Review of nanobody edits against a response regulatory domain-containing protein

Target sequence: MSPTLPGNTGLPCRLILVVEDEPTIREFLCEILEDEGFATQGVPTADEALVFIDRHPEQVRLLLTDITMPGTLNGAGLANRVRERWPAMPVLVMSGYETPQSSGIRYPVSFIRKPWTIGQILDSVGDALKPEGGRLQ

Starting nanobody: EVQLVESGGGLVQAGGSLGLSCSASGLTSSIYLMGWYRQAPGKQREFVARITRSMRTRYADTVKGRFTISRDNAKNTVYLQMNSLKPEDTAVYYCSSWTDYPEQYWGQGTLVTVSS

Predicted complex (target, then binder):
């Protein structure tokens, strides 16, 4: 039997892309989001995140990224490139910096200061996914 | 101070079963995620199983169908029932937990030896 299940092929699979270099934190973030009903994909670097988004931009409903990661591109650079190329994609950044501008981000993004709690992550994800008619960019 | 204490390790014949438990104490916040990892001699620590406060479970492919994780939220205790044990399951098994204010804690480990 090969019939299409409802919600499986009639709608794109939309996930939260989690970018975090520390594997236990990355797995933890994916677990708390999946426990709340979100689909997730974790990647360890900004470069892998860009490759994923370039191949599947319609499948990513939110980019959740840490700022500090190894490699030539950090999370602020990732956020800037994503906002430039895919301006409709919400971006939520986890950072030790006080403001998005302090981290080098030049576009509007959702922002969580470290240290964070599970509740703050979930509230911020929910807020980042909300449509806002008065905040068109 | 948060402490995780594993128990139930030991020597078991291949094909046998063994149950592990891990109790958390010293908590100042609730535990969201509890799990088990293992480290065999000469290998890196690897994921075995984990369970959320809402009882959603995840297993490594190497243990699916043989191991079952469960937890008692009232006792802050996680269990690992290991069935159909193989010599390659021989390892030190570590309990881990993540609190709501996310800090990760580790137990001291308990040795499981599966003889052929």
């Amino acid at each position: 039997m090969s019939p299409t299940l409802p919600g499986n092929t009639g709608l794109p699979c939309r996930l939260i892309l989690v970018v975090e270099d520390e594997p236990t934190i990355r797995e933890f973030l994916c677990e708390i989001l999946e426990d709340e009903g979100f689909a997730t994909q974790g990647v360890p670097t900004a470069d892998e995140a860009l490759v994923f988004i370039d191949r599947h931009p319609e499948q990513v409903r939110l980019l959740l990224t840490d700022i500090t990661m190894p490699g030539t591109l950090n999370g602020a650079g990732l956020a800037n490139r994503v906002r430039e190329r895919w301006p409709a994609m919400p971006v939520l950044v986890m950072s030790g910096y006080e403001t998005p501008q302090s981290s080098g981000i030049r576009y509007p993004v959702s922002f969580i200061r470290k240290p964070w709690t599970i509740g703050q992550i979930l509230d911020s994800v929910g807020d980042a996914l909300k449509p806002e008619g008065g905040r068109l960019q | 101070e948060v402490q995780l204490v594993e128990s139930g390790g030991g020597l078991v014949q291949a094909g046998g079963s063994l149950g592990l438990s891990c109790s958390a104490s010293g908590l100042t916040s609730s535990i969201y995620l509890m799990g088990w990892y293992r480290q065999a001699p000469g290998k890196q620590r690897e994921f075995v199983a984990r369970i959320t406060r809402s009882m959603r479970t995840r297993y490594a492919d190497t243990v699916k169908g043989r191991f079952t994780i469960s937890r008692d939220n009232a006792k802050n205790t996680v269990y690992l029932q290991m069935n159909s044990l193989k010599p390659e399951d021989t390892a030190v098994y570590y309990c881990s937990s993540w609190t709501d204010y996310p800090e990760q804690y580790w137990g001291q480990g308990t040795l499981v030896t599966v003889s052929s």

The site is a mostly helical surface of the target, with an acidic stretch (E27, E31, E34, D35) beside a nonpolar patch (I25, F28, I32, I118). T24 and the loop residues W116 and T117 complete it. The starting binder meets the acids mainly with CDR2 and the nonpolar patch with CDR1 and CDR3. Residues are numbered sequentially along each chain, not by an antibody scheme. All structures and binding outcomes here are predictions, with no measurements behind them.

Applied to the starting design, the first round's edit, P102->A, is predicted to be about neutral for binding. The CDR3 proline rests against target W116, and alanine keeps that contact while also reaching target F28. A small side chain seems sufficient here, but with no clear gain the starting design remains the current lead.

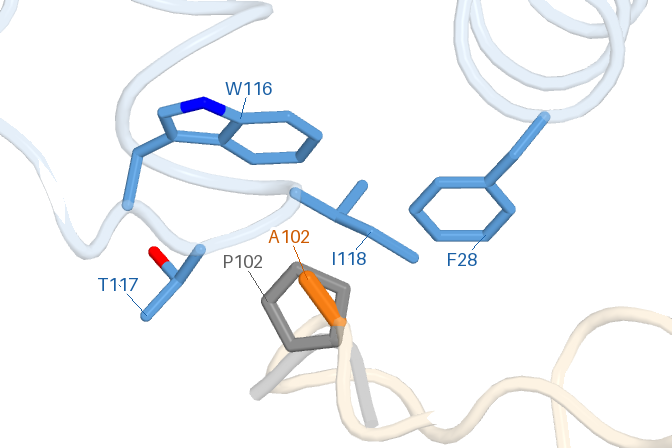
P102->A near target F28, W116, T117 and I118, with the old side chain gray, the new one orange and target residues blue. In every panel, a dashed line is a polar contact in that particular model; the discussion ignores those that don't recur across predictions.

The next round evaluates R56->T/R58->Y, and this binder is predicted to bind more weakly than the current lead. Both CDR2 arginines form salt bridges with target E31, and R56 also pairs with E34 and hydrogen-bonds to the E31 backbone. The variant has no reliable docked structure and is dropped. Losing positive charge opposite the acids is a plausible cause, though this round cannot apportion it between the edits.

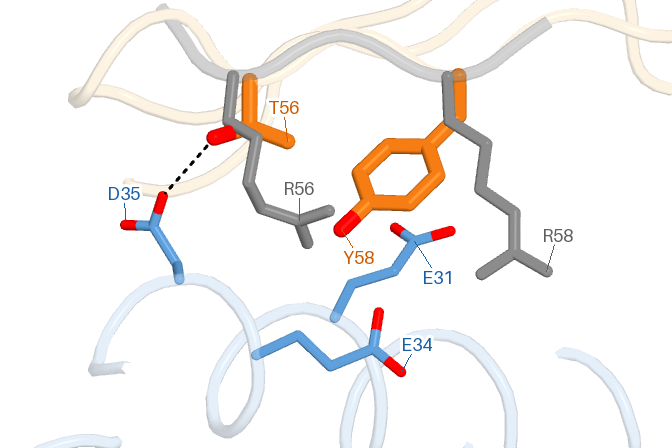
R56->T/R58->Y with target E31, E34 and D35.

When it comes to R56->Y alone, predicted binding gets worse. Tyrosine is large and can hydrogen-bond, but it cannot replace the arginine's salt bridges to target E31 and E34. The complex is not modelled with confidence, and R56 stays.

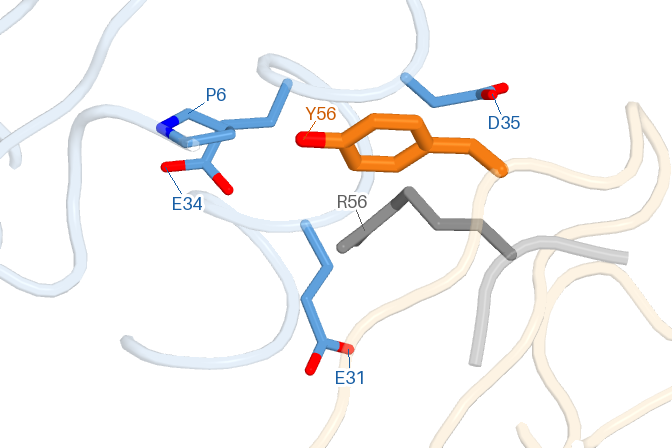
R56->Y with target P6, E31, E34 and D35.

Computed against the current lead, R50->M/T52->I is negative for binding. In CDR2, R50 pairs with target E27 and E31, while the T52 hydroxyl hydrogen-bonds to D35. The variant finds no convincing placement, perhaps because nonpolar side chains leave those carboxylates without partners. Either edit could be responsible, and neither is kept.

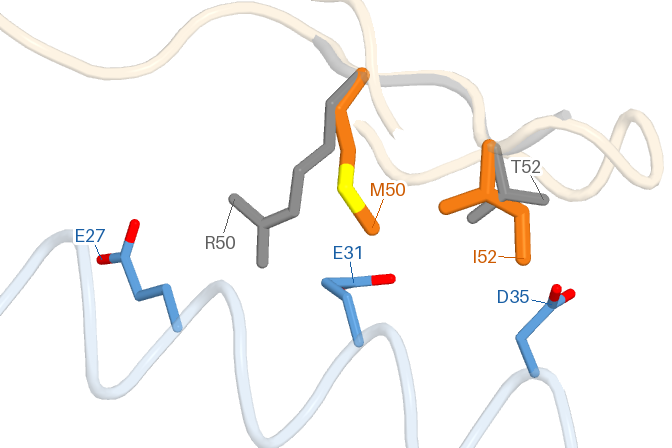
R50->M/T52->I laid onto the earlier design's pose, with target E27, E31 and D35.

In the R56->S variant, the binder is expected to hold the target more loosely. Serine has neither the reach nor the charge to bridge target E31 and E34, and the pose is again uncertain. Since a small polar residue and a large aromatic one both fall short, the likely need is arginine's charge, and it is retained.

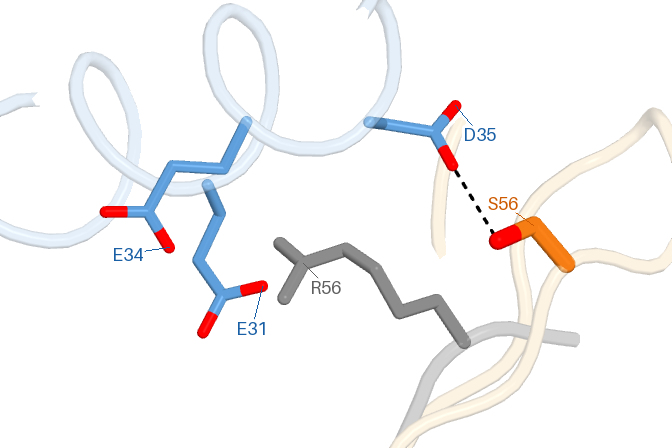
R56->S with target E31, E34 and D35.

Once R58->F is introduced, the predicted interaction weakens. R58 both lies against target E31 and forms a salt bridge with it. A phenyl ring could supply packing but no ion pair, and no dependable pose emerges. This second arginine also appears to matter in its own right, so the starting design still leads.

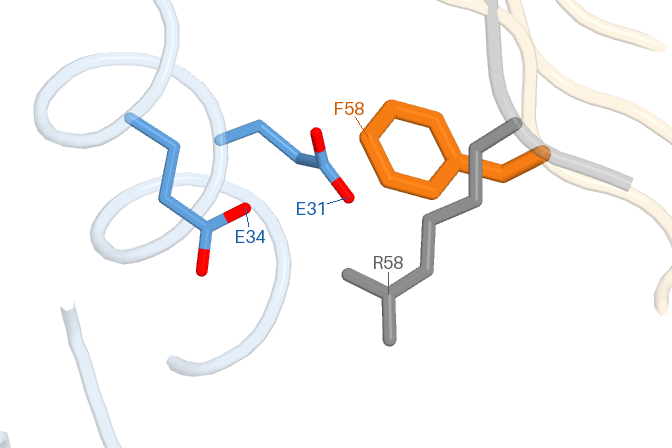
R58->F with target E31 and E34.

Applied to the current lead, Y32->F/Y101->D strongly favors binding in the prediction. In CDR1, Y32 sits against target I32, D35 and I118 and hydrogen-bonds to D35. Phenylalanine gives up that bond but keeps the packing and extends it to F28 and E31, suggesting that the ring settles better without its hydroxyl. In CDR3, Y101 lies against target T117, whereas D101 only grazes W116 and T117. Neighboring binder D100 gains packing on target I118. The round cannot divide the credit, and both edits enter the new lead.

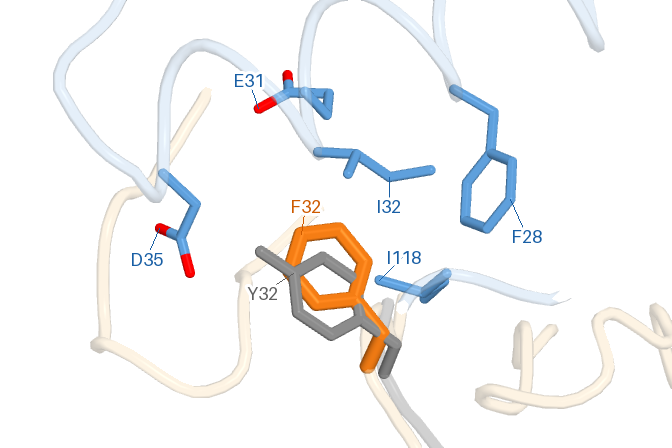
Y32->F with target F28, E31, I32, D35 and I118.

Evaluated next, T52->R gives a binder predicted to bind more strongly than the current lead. Threonine reaches only target D35, while the longer, charged arginine forms salt bridges with E31, E34 and D35. Binder L33 gains packing on target E31, framework Y37 on T24, and R50 on E27. In exchange, binder F32 loses contact with I118, S54 loses its hydrogen bond to D35, and R56 no longer lies against E34. The new ion pairs probably outweigh those losses, and R52 is carried forward.

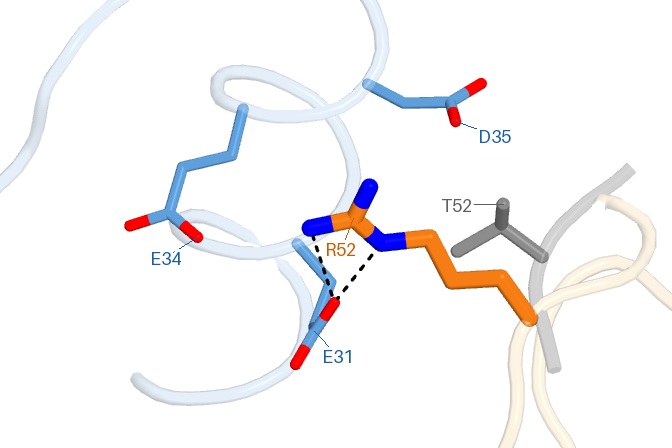
T52->R with target E31, E34 and D35.

With D101->S, modelled binding gets worse. The aspartate only brushes target T117, and serine is just as marginal against F28 and W116. Binder F32 and S54 recover their contacts with I118 and D35, and D100 gains a backbone hydrogen bond to I118. However, binder Y37 and W106 come away from target T24, and W98 from I25. The contacts at position 101 do not explain the result, though a shift away from T24 and I25 may contribute. D101 stays.

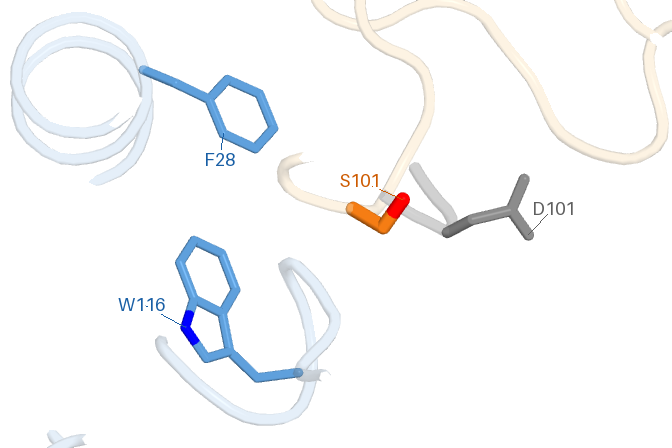
D101->S with target F28 and W116, the old binder laid onto the new pose.

Computed against the current lead, R52->Y/S54->H is strongly negative for binding. The pair removes the R52 salt bridges to target E31, E34 and D35 and puts a ring where S54 only skims D35. No trustworthy pose results. Lost charge is a likely cause, but crowding by histidine cannot be excluded, and both edits are discarded.

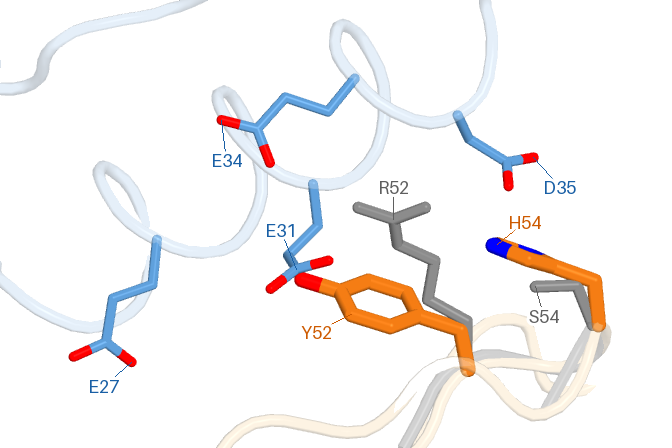
R52->Y/S54->H laid onto the earlier design's pose, with target E27, E31, E34 and D35.

The P102->L variant is predicted to bind the target much more loosely. In the current lead, the proline nestles against target F28, W116 and T117. Leucine suits those aromatics chemically, yet the variant cannot be placed with confidence and is set aside. Given that alanine was tolerated, the space is probably too tight for leucine.

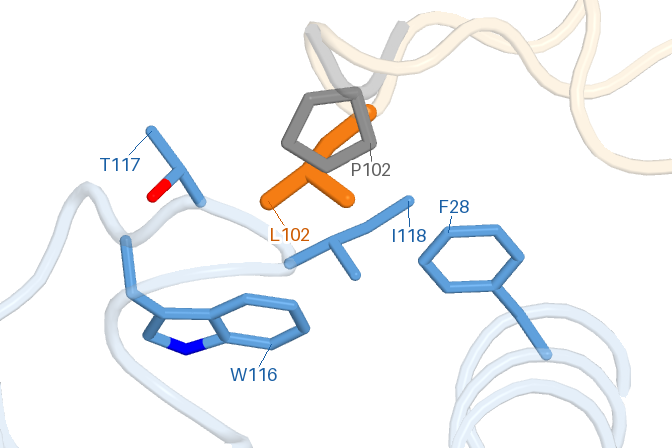
P102->L with target F28, W116, T117 and I118.

Once P102->A is introduced again, now alongside F32, R52 and D101, the predicted interaction strengthens. Alanine gives up target T117 but stays against F28 and W116. Binder F32 regains I118, S54 hydrogen-bonds to D35, and the D100 backbone bonds to that of I118. The smaller, less constrained residue may let CDR3 seat better. The same contacts return with D101->S, but here the packing on T24 and I25 survives. This variant becomes the current lead, showing that an edit that is neutral in one background can help in another.

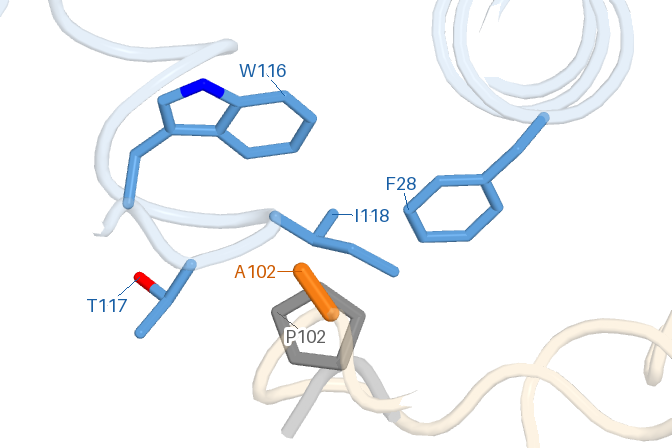
P102->A with target F28, W116, T117 and I118.

Applied to the current lead, F32->Y is predicted to disfavor binding heavily. Tyrosine keeps the packing on target F28, I32, D35 and I118 and adds hydrogen bonds to D35 and the E31 backbone, while binder R58 gains a salt bridge to E31. But the ring stops packing on E31, binder R52 stops packing on E34, and S54 loses its bond to D35. The hydroxyl may be costly to bury, or may disturb how CDR2 meets the acids. F32 stays, and this isolated reversal suggests that Y32->F contributed to the earlier paired gain.

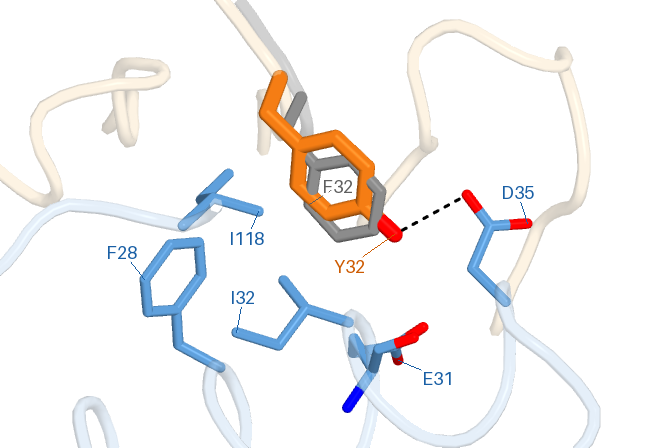
F32->Y with target F28, E31, I32, D35 and I118.

A further round evaluates F32->R, and this binder is expected to bind far more weakly than the current lead. Although target E31 and D35 are close, the phenyl ring also covers F28, I32 and I118. A charged group probably suits that nonpolar patch poorly. The variant has no credible pose and is not kept.

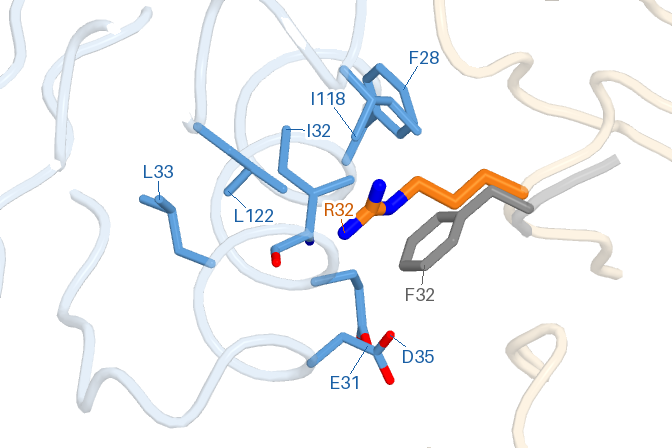
F32->R laid onto the earlier design's pose, with target F28, E31, I32, L33, D35, I118 and L122.

As for F32->N, predicted binding gets much worse. The short polar amide is unlikely to cover target F28, I32 and I118 as the ring does, and the docking is unresolved. Tyrosine, arginine and asparagine all add polarity here and all do far worse, so F32 remains.

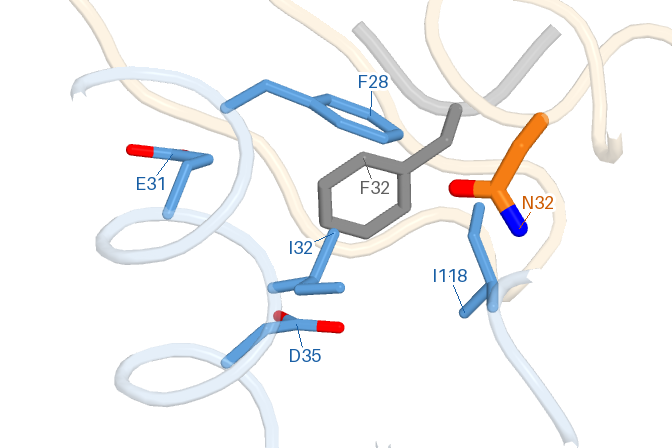
F32->N with target F28, E31, I32, D35 and I118.

The best design overall carries Y32->F/T52->R/Y101->D/P102->A. It is predicted to bind far better than the start, with a confidently modelled interface.

Final nanobody: EVQLVESGGGLVQAGGSLGLSCSASGLTSSIFLMGWYRQAPGKQREFVARIRRSMRTRYADTVKGRFTISRDNAKNTVYLQMNSLKPEDTAVYYCSSWTDDAEQYWGQGTLVTVSS

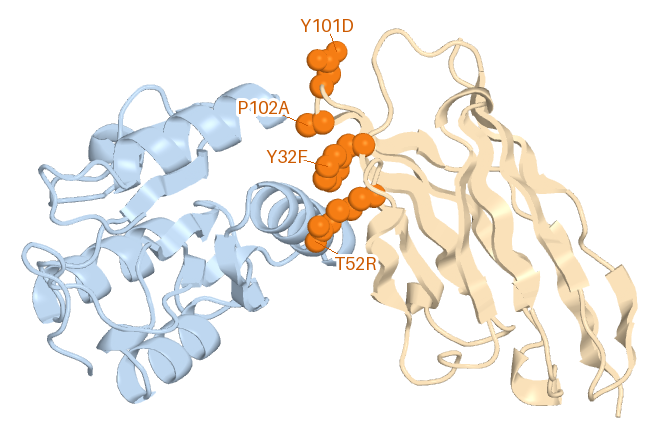
The whole final complex, with the target pale blue, the binder pale orange and side chains that differ from the start as orange spheres.

The predictions favor a binder that meets the target's acidic stretch with arginines from CDR2. In the final model, R50 pairs with E27 and E31, R52 with E31, E34 and D35, and R58 with E34, while S54 hydrogen-bonds to D35. R56 has no clear final contact, but every earlier replacement lowered predicted binding. Trading these arginines for neutral residues is best avoided.

The nonpolar patch favors phenylalanine at binder position 32, and disfavors polar groups there even when they add hydrogen bonds. Binder position 102 does best with a small residue against target F28 and W116, with alanine preferred and leucine apparently too large. At binder position 101, aspartate is favored over serine for reasons that remain unclear. The remaining contacts are untested by any edit but worth preserving: binder L33 and W98 on target F28, the D100 backbone on I118, and Y37, W98, Q104 and W106 around T24.